# Editing a minibinder against a bacterial MIP18 family-like protein

The target is a bacterial MIP18 family-like domain-containing protein.

Target sequence: MSLVSHEERILDALRAVIDPELGVNVVDLGLVYSAVALPNGDIAVQMTMTTPLCPLSAHLRAEAQSALRRAFPDVRVIDVQIVWEPPWDPSMMSDRARRALGWRE

Starting binder sequence: ESRYLRAVENMDSDYSREELRDTVGFYAEDIQRARRRGSEEMLRLVREHFIAFLRKFRLSRDEVRRYLEEFFDDEDFVEFVIDMLFNN

Modelled complex:
Amino acid sequence: MSLVSHEERILDALRAVIDPELGVNVVDLGLVYSAVALPNGDIAVQMTMTTPLCPLSAHLRAEAQSALRRAFPDVRVIDVQIVWEPPWDPSMMSDRARRALGWRE
Amino acid sequence: ESRYLRAVENMDSDYSREELRDTVGFYAEDIQRARRRGSEEMLRLVREHFIAFLRKFRLSRDEVRRYLEEFFDDEDFVEFVIDMLFNN
């Protein structure tokens, strides 16, 4: 049995979801605020957008749900919610994301 | 701007019927959010992306109505969305 946590597996699946505005996966951007397997085996994800006025939240929800369904085909409920608090901030990005975007400071 | 429409065009064409239904619901929730904010620009952009999604997956008026009715009991809202997508 793998020692990889359920949360780590969920995050790995979400790395396939690319933010179309920045071209970086949502995990490295720090957009995933929580990702859990519930006691009943359902998956719940809370993620945000880089801006509160982004018209792409439906797109990213759909892509995240699809990526999780492919990774966890036997899970009954996969619930991906877009949350707007706290607002996203560039300091939430991983070092990898900062390098990919040319972040200099 | 155009990168948003390209993002929709690049969605995986292998979406299941359930995924298409859920995505219709997600777009409708974004319309509600744009209306609550009073943002005409946000509403226009969400509409554009929703229409692009419908074209890519060839969803008909009747299919979209059926999916919306699965998520929303508000008939006036469902008709508003249908009119916005198909009658202009």

Every structure and binding effect described here was predicted by computation, not measured.

## The middle of the binder's helix 2

The first design made two edits to the starting binder, which was the initial baseline: F26W and D30V. F26 had packed against target A58, R61, A62 and Q65, while D30 hydrogen-bonded to target S57 and the backbone of A58. The pair was strongly disfavored by the calculation. No reliable complex emerged. Valine cannot make aspartate's hydrogen bonds, but either edit could have been responsible.

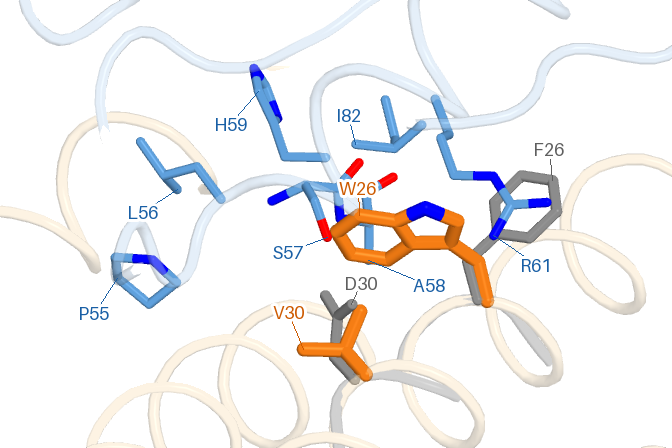
F26W and D30V laid onto the baseline pose near target S57, A58 and R61, with old side chains gray, new ones orange and target residues blue. The close-ups each come from a single predicted structure, whose polar contacts are dashed; the text goes by what most predictions agree on, which may be fewer bonds.

D30E came next, altering only the binder's hydrogen-bond partner for target S57 and A58. Predicted affinity fell sharply. The binder again lacked a convincing placement. Glutamate keeps the charge but adds a methylene, so these bonds probably depend on aspartate's exact reach.

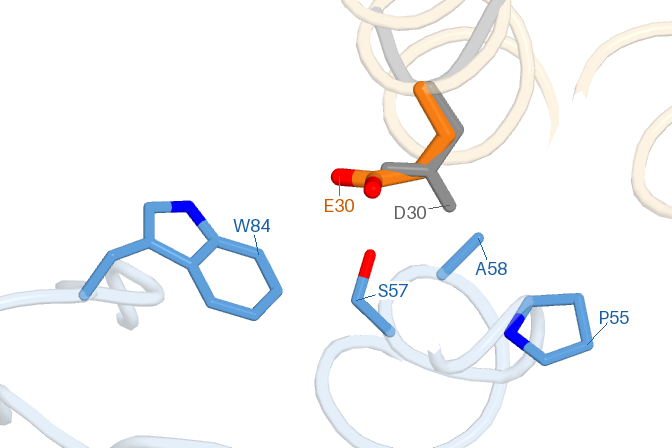
D30E laid onto the baseline pose beside target P55, S57, A58 and W84.

## Helix 1, the following loop and helix 2

Another design combined A7V in helix 1 with E19A in helix 2. A7 had rested on target P20 and H59, and E19 had packed against and hydrogen-bonded to target S66. Predicted affinity was lower. V7 added contact with target L56, while A19 had no stable partner. Crowding at 7 or the missing bond at 19 might explain the drop.

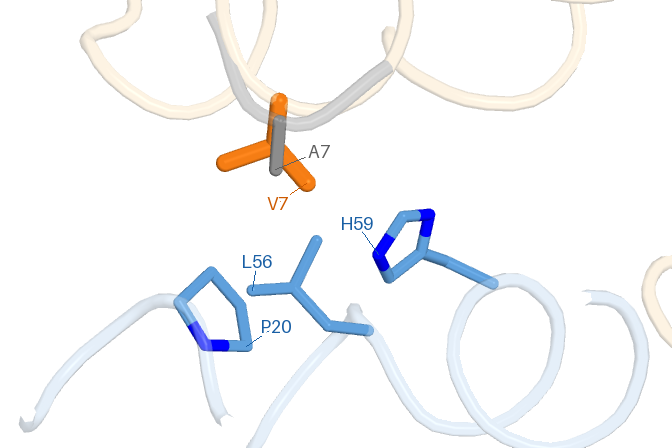
A7V with target P20, L56 and H59.

R33F replaced a helix 2 arginine that hydrogen-bonded to the backbone of target P52 and lay against W84. The edit was predicted to be deleterious. F33 packed on target L53 instead, and binder A7 lost contact with target H59. A greasy contact apparently could not replace arginine's combination of long reach and hydrogen bonding.

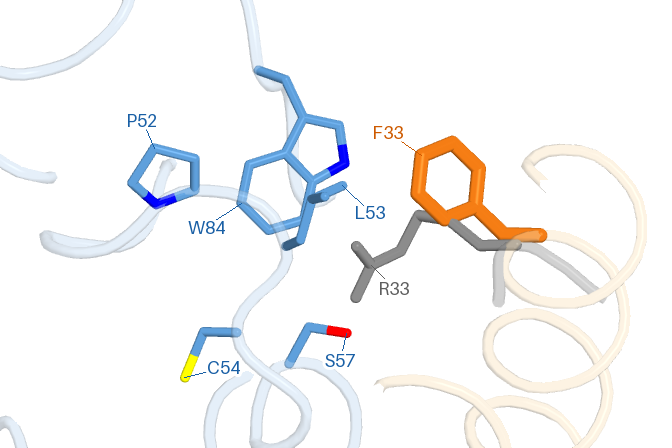
R33F among target P52, L53, C54, S57 and W84.

F26K and Y27W changed neighboring aromatics, F26 lying across the target helix from A58 to Q65 and Y27 on target A58. The calculation heavily disfavored this design. Its binding geometry was left unresolved. Lysine would put positive charge near target R61, and tryptophan might crowd A58, but the two effects were not separated.

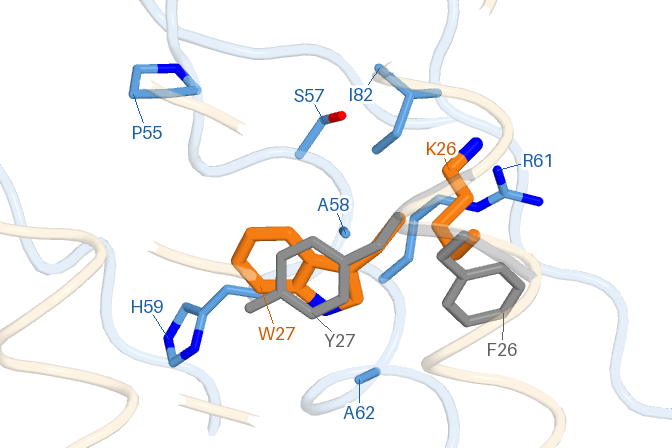
F26K and Y27W laid onto the baseline pose near target A58, H59, R61 and A62.

In the binder's loop, M11R replaced a methionine that only grazed target H59, A62 and E63. Predicted affinity fell. R11 found no lasting partner, even in the acidic E63, and binder R3, Y4 and A7 lost packing on target E21, P55 and H59, respectively. The edit may have shifted how helix 1 sat.

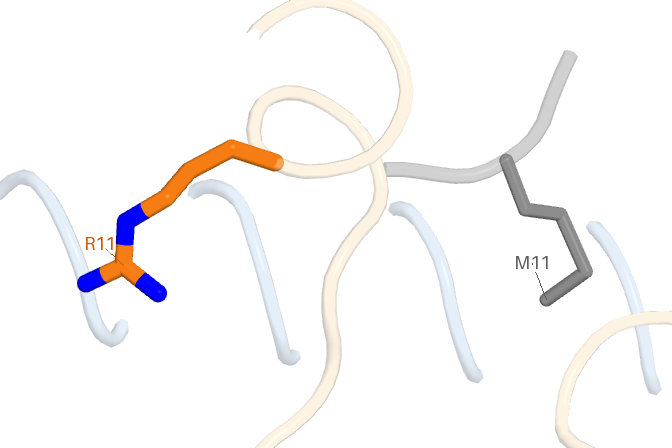
M11R with the old binder laid onto the new pose, where no target residue is close enough to be drawn.

F26L was then paired with E29L. F26 had covered target A58, R61, A62 and Q65, and E29 had formed a salt bridge with that same R61. Predicted affinity was far lower. No trustworthy pose was found, perhaps because R61 lost both an aromatic neighbor and a countercharge.

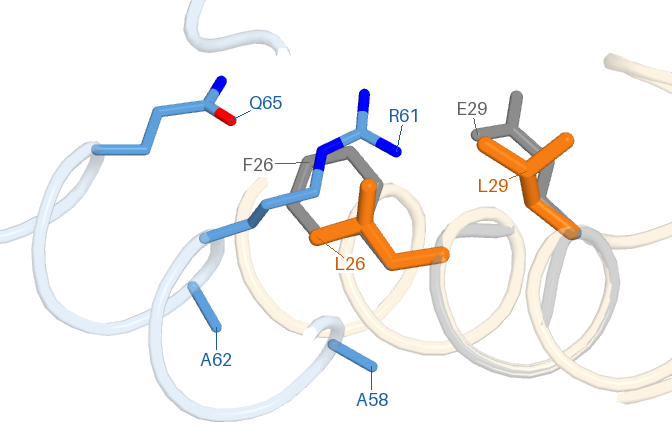
F26L and E29L laid onto the baseline pose with target A58, R61, A62 and Q65.

The edits E19Q and F26N put amides in place of the glutamate bonded to target S66 and the ring lying over target A58 to Q65. Together they were predicted to be deleterious. Q19 only brushed target Q65 and S66. N26 kept contact with target A58 and hydrogen-bonded to R61, but no longer reached A62 or Q65. Binder T23 also left target A62, and Y15 lost its bond to target E63. The new polar contact probably did not repay these losses.

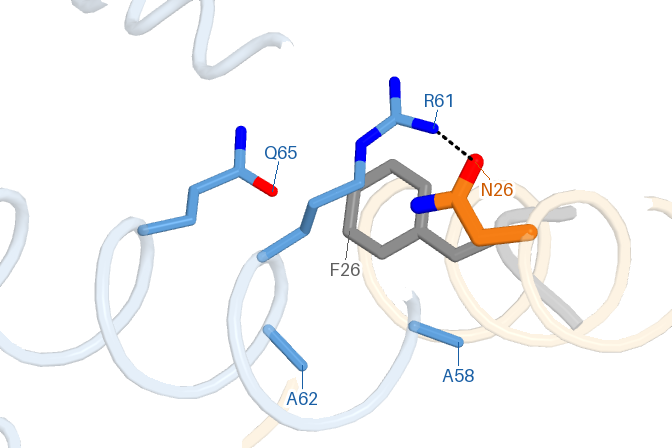
F26N beside target A58, R61, A62 and Q65.

## Around the target's P52–L56 loop and E63

D12S and L45E edited separate parts of the binder. Loop residue D12 had formed a salt bridge with target R70, and L45 in helix 3 had packed on target P55. Predicted affinity rose, and this design became the baseline. S12 made only slight contact with target E63 and R70, E45 still packed on P55, and binder M11 settled against E63. Removing a negative charge near E63 may have helped, although neither edit was tested alone.

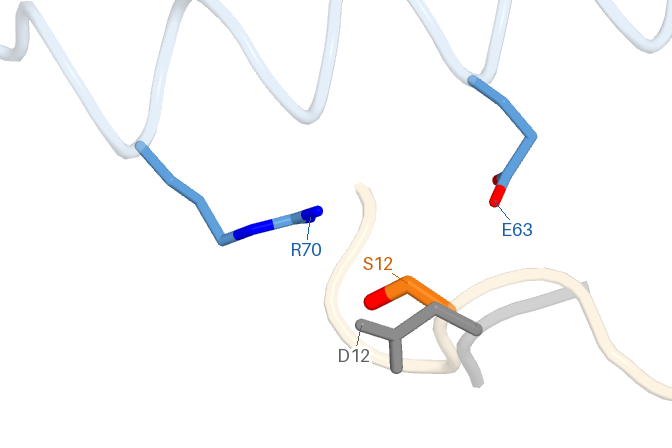
D12S with target E63 and R70.

R37M changed a helix 2 residue that leaned on target L53. It was predicted to be neutral and was not kept. M37 touched both target P52 and L53, and the backbone of binder S12 gained a hydrogen bond to target E63. Arginine's aliphatic stem may already have supplied the packing that mattered.

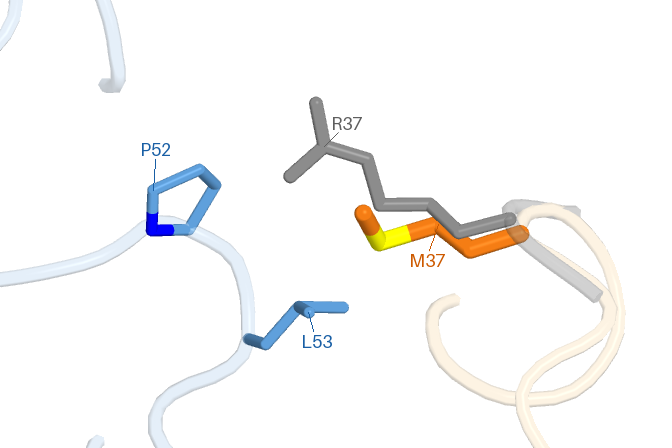
R37M next to target P52 and L53.

The next design carried M11R, F26W and V46M. In the baseline, M11 packed on target H59 and E63, F26 on target A58, R61 and A62, and helix 3's V46 on target P55. Predicted affinity dropped steeply. W26 added target Q65 and M46 stayed on P55, but R11 scarcely reached E63. Binder R33 lost its bonds to the backbone of target P52 and C54, and D22 its bond to target Q65. M11R, already disfavored alone, was a plausible contributor.

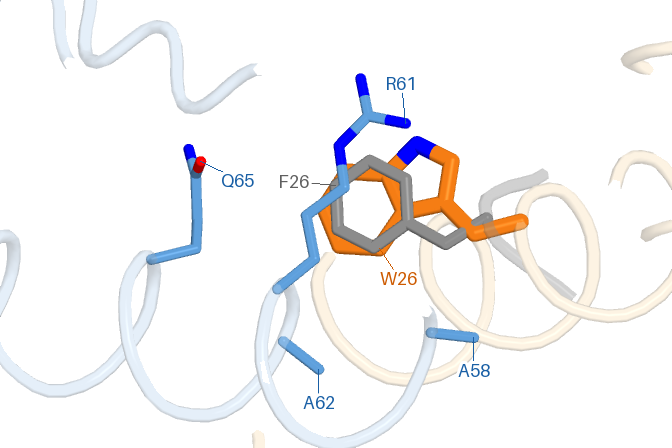
F26W over target A58, R61, A62 and Q65.

H49L replaced a helix 3 histidine that lay against target L56 in the baseline. The calculation favored the edit, which was carried forward. L49 packed on target P55, while binder R3 gained a salt bridge with target E21 and D30 packed against target A58. Leucine likely suited this nonpolar patch better than a polar imidazole did.

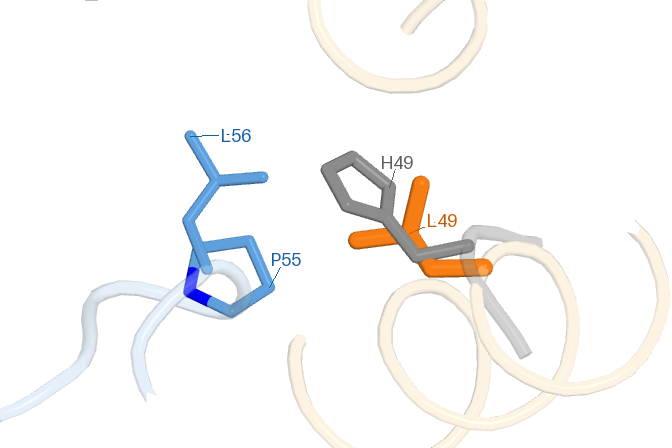
H49L beside target P55 and L56.

R36E reversed the charge of a helix 2 residue with no persistent target contact. Predicted affinity was essentially unchanged, so the baseline stood. E36 made no stable contact either, consistent with a position outside the interface.

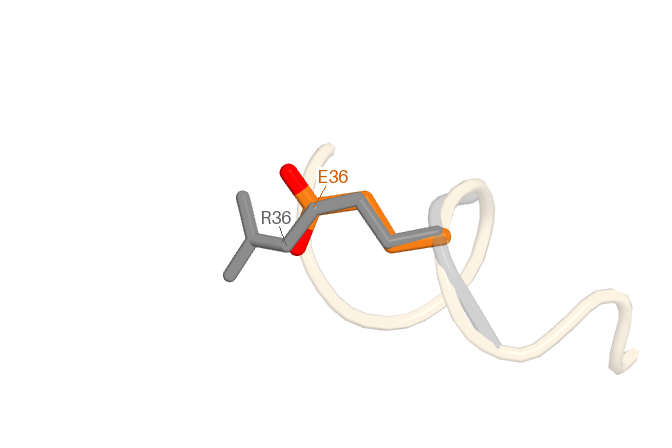
R36E, with no target residue close enough to be drawn.

## Along helices 2 and 3

R17E, F26W and R37M were combined in helix 2. R17 had no regular target partner, F26 packed on target A58, R61, A62 and Q65, and R37 on target L53. The combination was predicted to be beneficial and became the new baseline. E17 remained out of contact, W26 covered target A58, R61 and A62, and M37 spanned target P52 and L53. Binder L49 also reached target L56 and the S12 backbone bonded to target E63, although D22 lost its hold on target Q65.

A broad indole could suit the small alanines and the arginine stem beneath it, but no edit here could be credited individually. The result did suggest that the earlier F26W designs suffered from their accompanying edits.

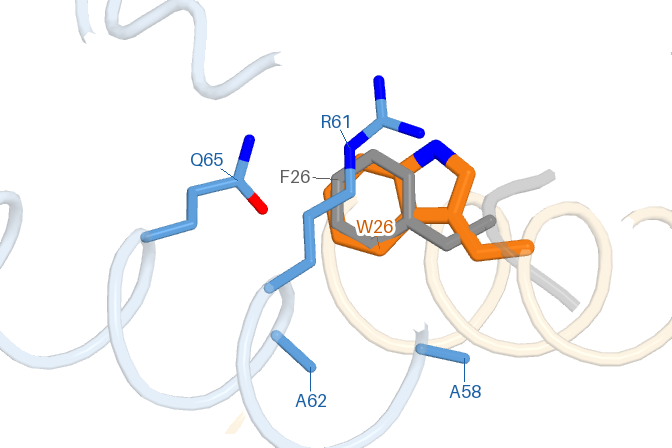
F26W against target A58, R61, A62 and Q65.

A further design introduced E19R, D30E and L49F. By now E19 only skimmed target Q65 and R69, D30 still bonded to target S57 and A58, and L49 packed on target P55 and L56. Predicted affinity was much lower. The complex could not be placed with confidence. D30E had done the same alone, so little could be learned about the other edits.

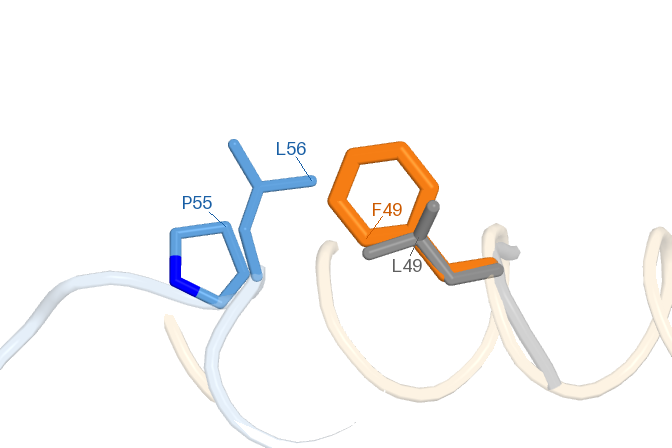
L49F laid onto the baseline pose with target P55 and L56.

E19D and W26D placed aspartates where E19 lightly touched target Q65 and R69 and where W26 covered target A58, R61 and A62. The pair was predicted to be highly deleterious. D19 packed on target Q65, and D26 formed a salt bridge with R61 but lost A62. Hydrogen bonds from binder Y4, S12 and Y15 to target E21, E63 and A62, respectively, also disappeared. As with N26, a polar bond to R61 seemed a poor substitute for aromatic packing, though both designs also changed position 19.

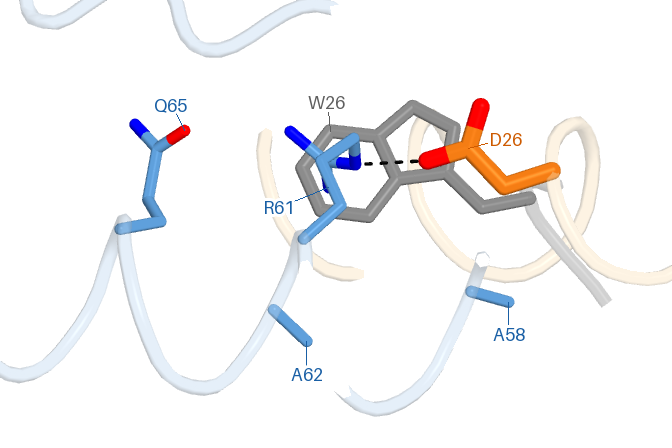
W26D near target A58, R61, A62 and Q65.

D22E lengthened a helix 2 side chain that was just within reach of target Q65. The calculation was indifferent to it, and it was not retained. E22 did hydrogen-bond to Q65, but such a bond may offer little advantage over bonding to water.

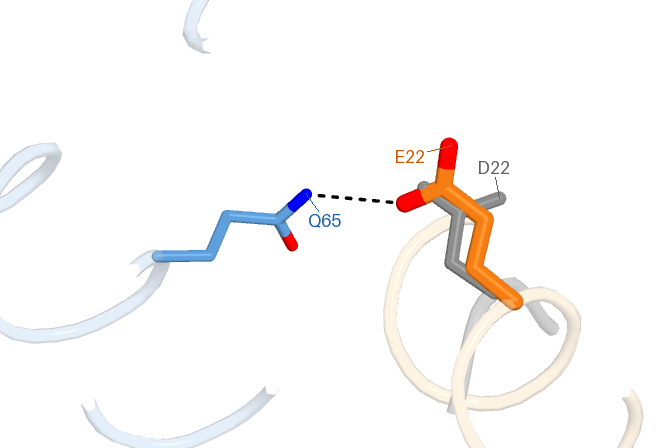
D22E with target Q65.

M37V and E45R changed the residues packing on target P52 and L53 and on target P55, respectively. Predicted affinity held about level, leaving the baseline in place. V37 retained only L53, R45 still packed on P55, and the salt bridges from binder R3 to target E21 and binder E29 to target R61 were lost. The contacts did not explain why these losses made so little difference.

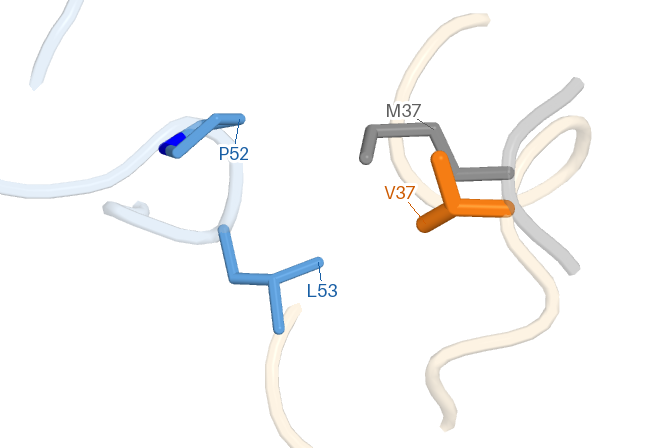
M37V beside target P52 and L53.

## What the target wants from a binder

The best design carried D12S, R17E, F26W, R37M, L45E and H49L. Its modelled interface was confident, and its predicted affinity was far higher than that of the starting binder.

Final binder sequence: ESRYLRAVENMSSDYSEEELRDTVGWYAEDIQRARRMGSEEMLREVRELFIAFLRKFRLSRDEVRRYLEEFFDDEDFVEFVIDMLFNN

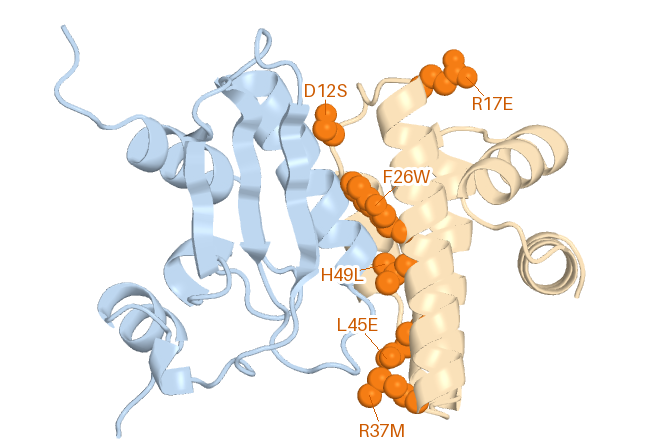
The whole final complex, with the target pale blue, the binder pale orange and side chains that differ from the start as orange spheres.

The predictions favored a binder anchored by helix 2: aspartate at 30 bonding to target S57 and the A58 backbone, an aromatic ring at 26 over target A58, R61 and A62, and arginine at 33 reaching the target's P52 backbone and W84. Around these, they favored leucine at 49 against target P55 and L56, and methionine at 11 near target H59 and E63. Serine at 12 and glutamate at 45 were favored as a pair. Binder positions 22, 36 and 37 tolerated the edits tried, and 45 packed on target P55 with either charge.

The calculations argued against lengthening D30, putting phenylalanine at 33 or putting arginine at 11. They also disfavored every design without an aromatic at 26, although each included another edit. An added hydrogen bond or salt bridge was not enough to raise predicted affinity, so the edits to avoid are those that trade away the central packing or backbone bonds for a new contact.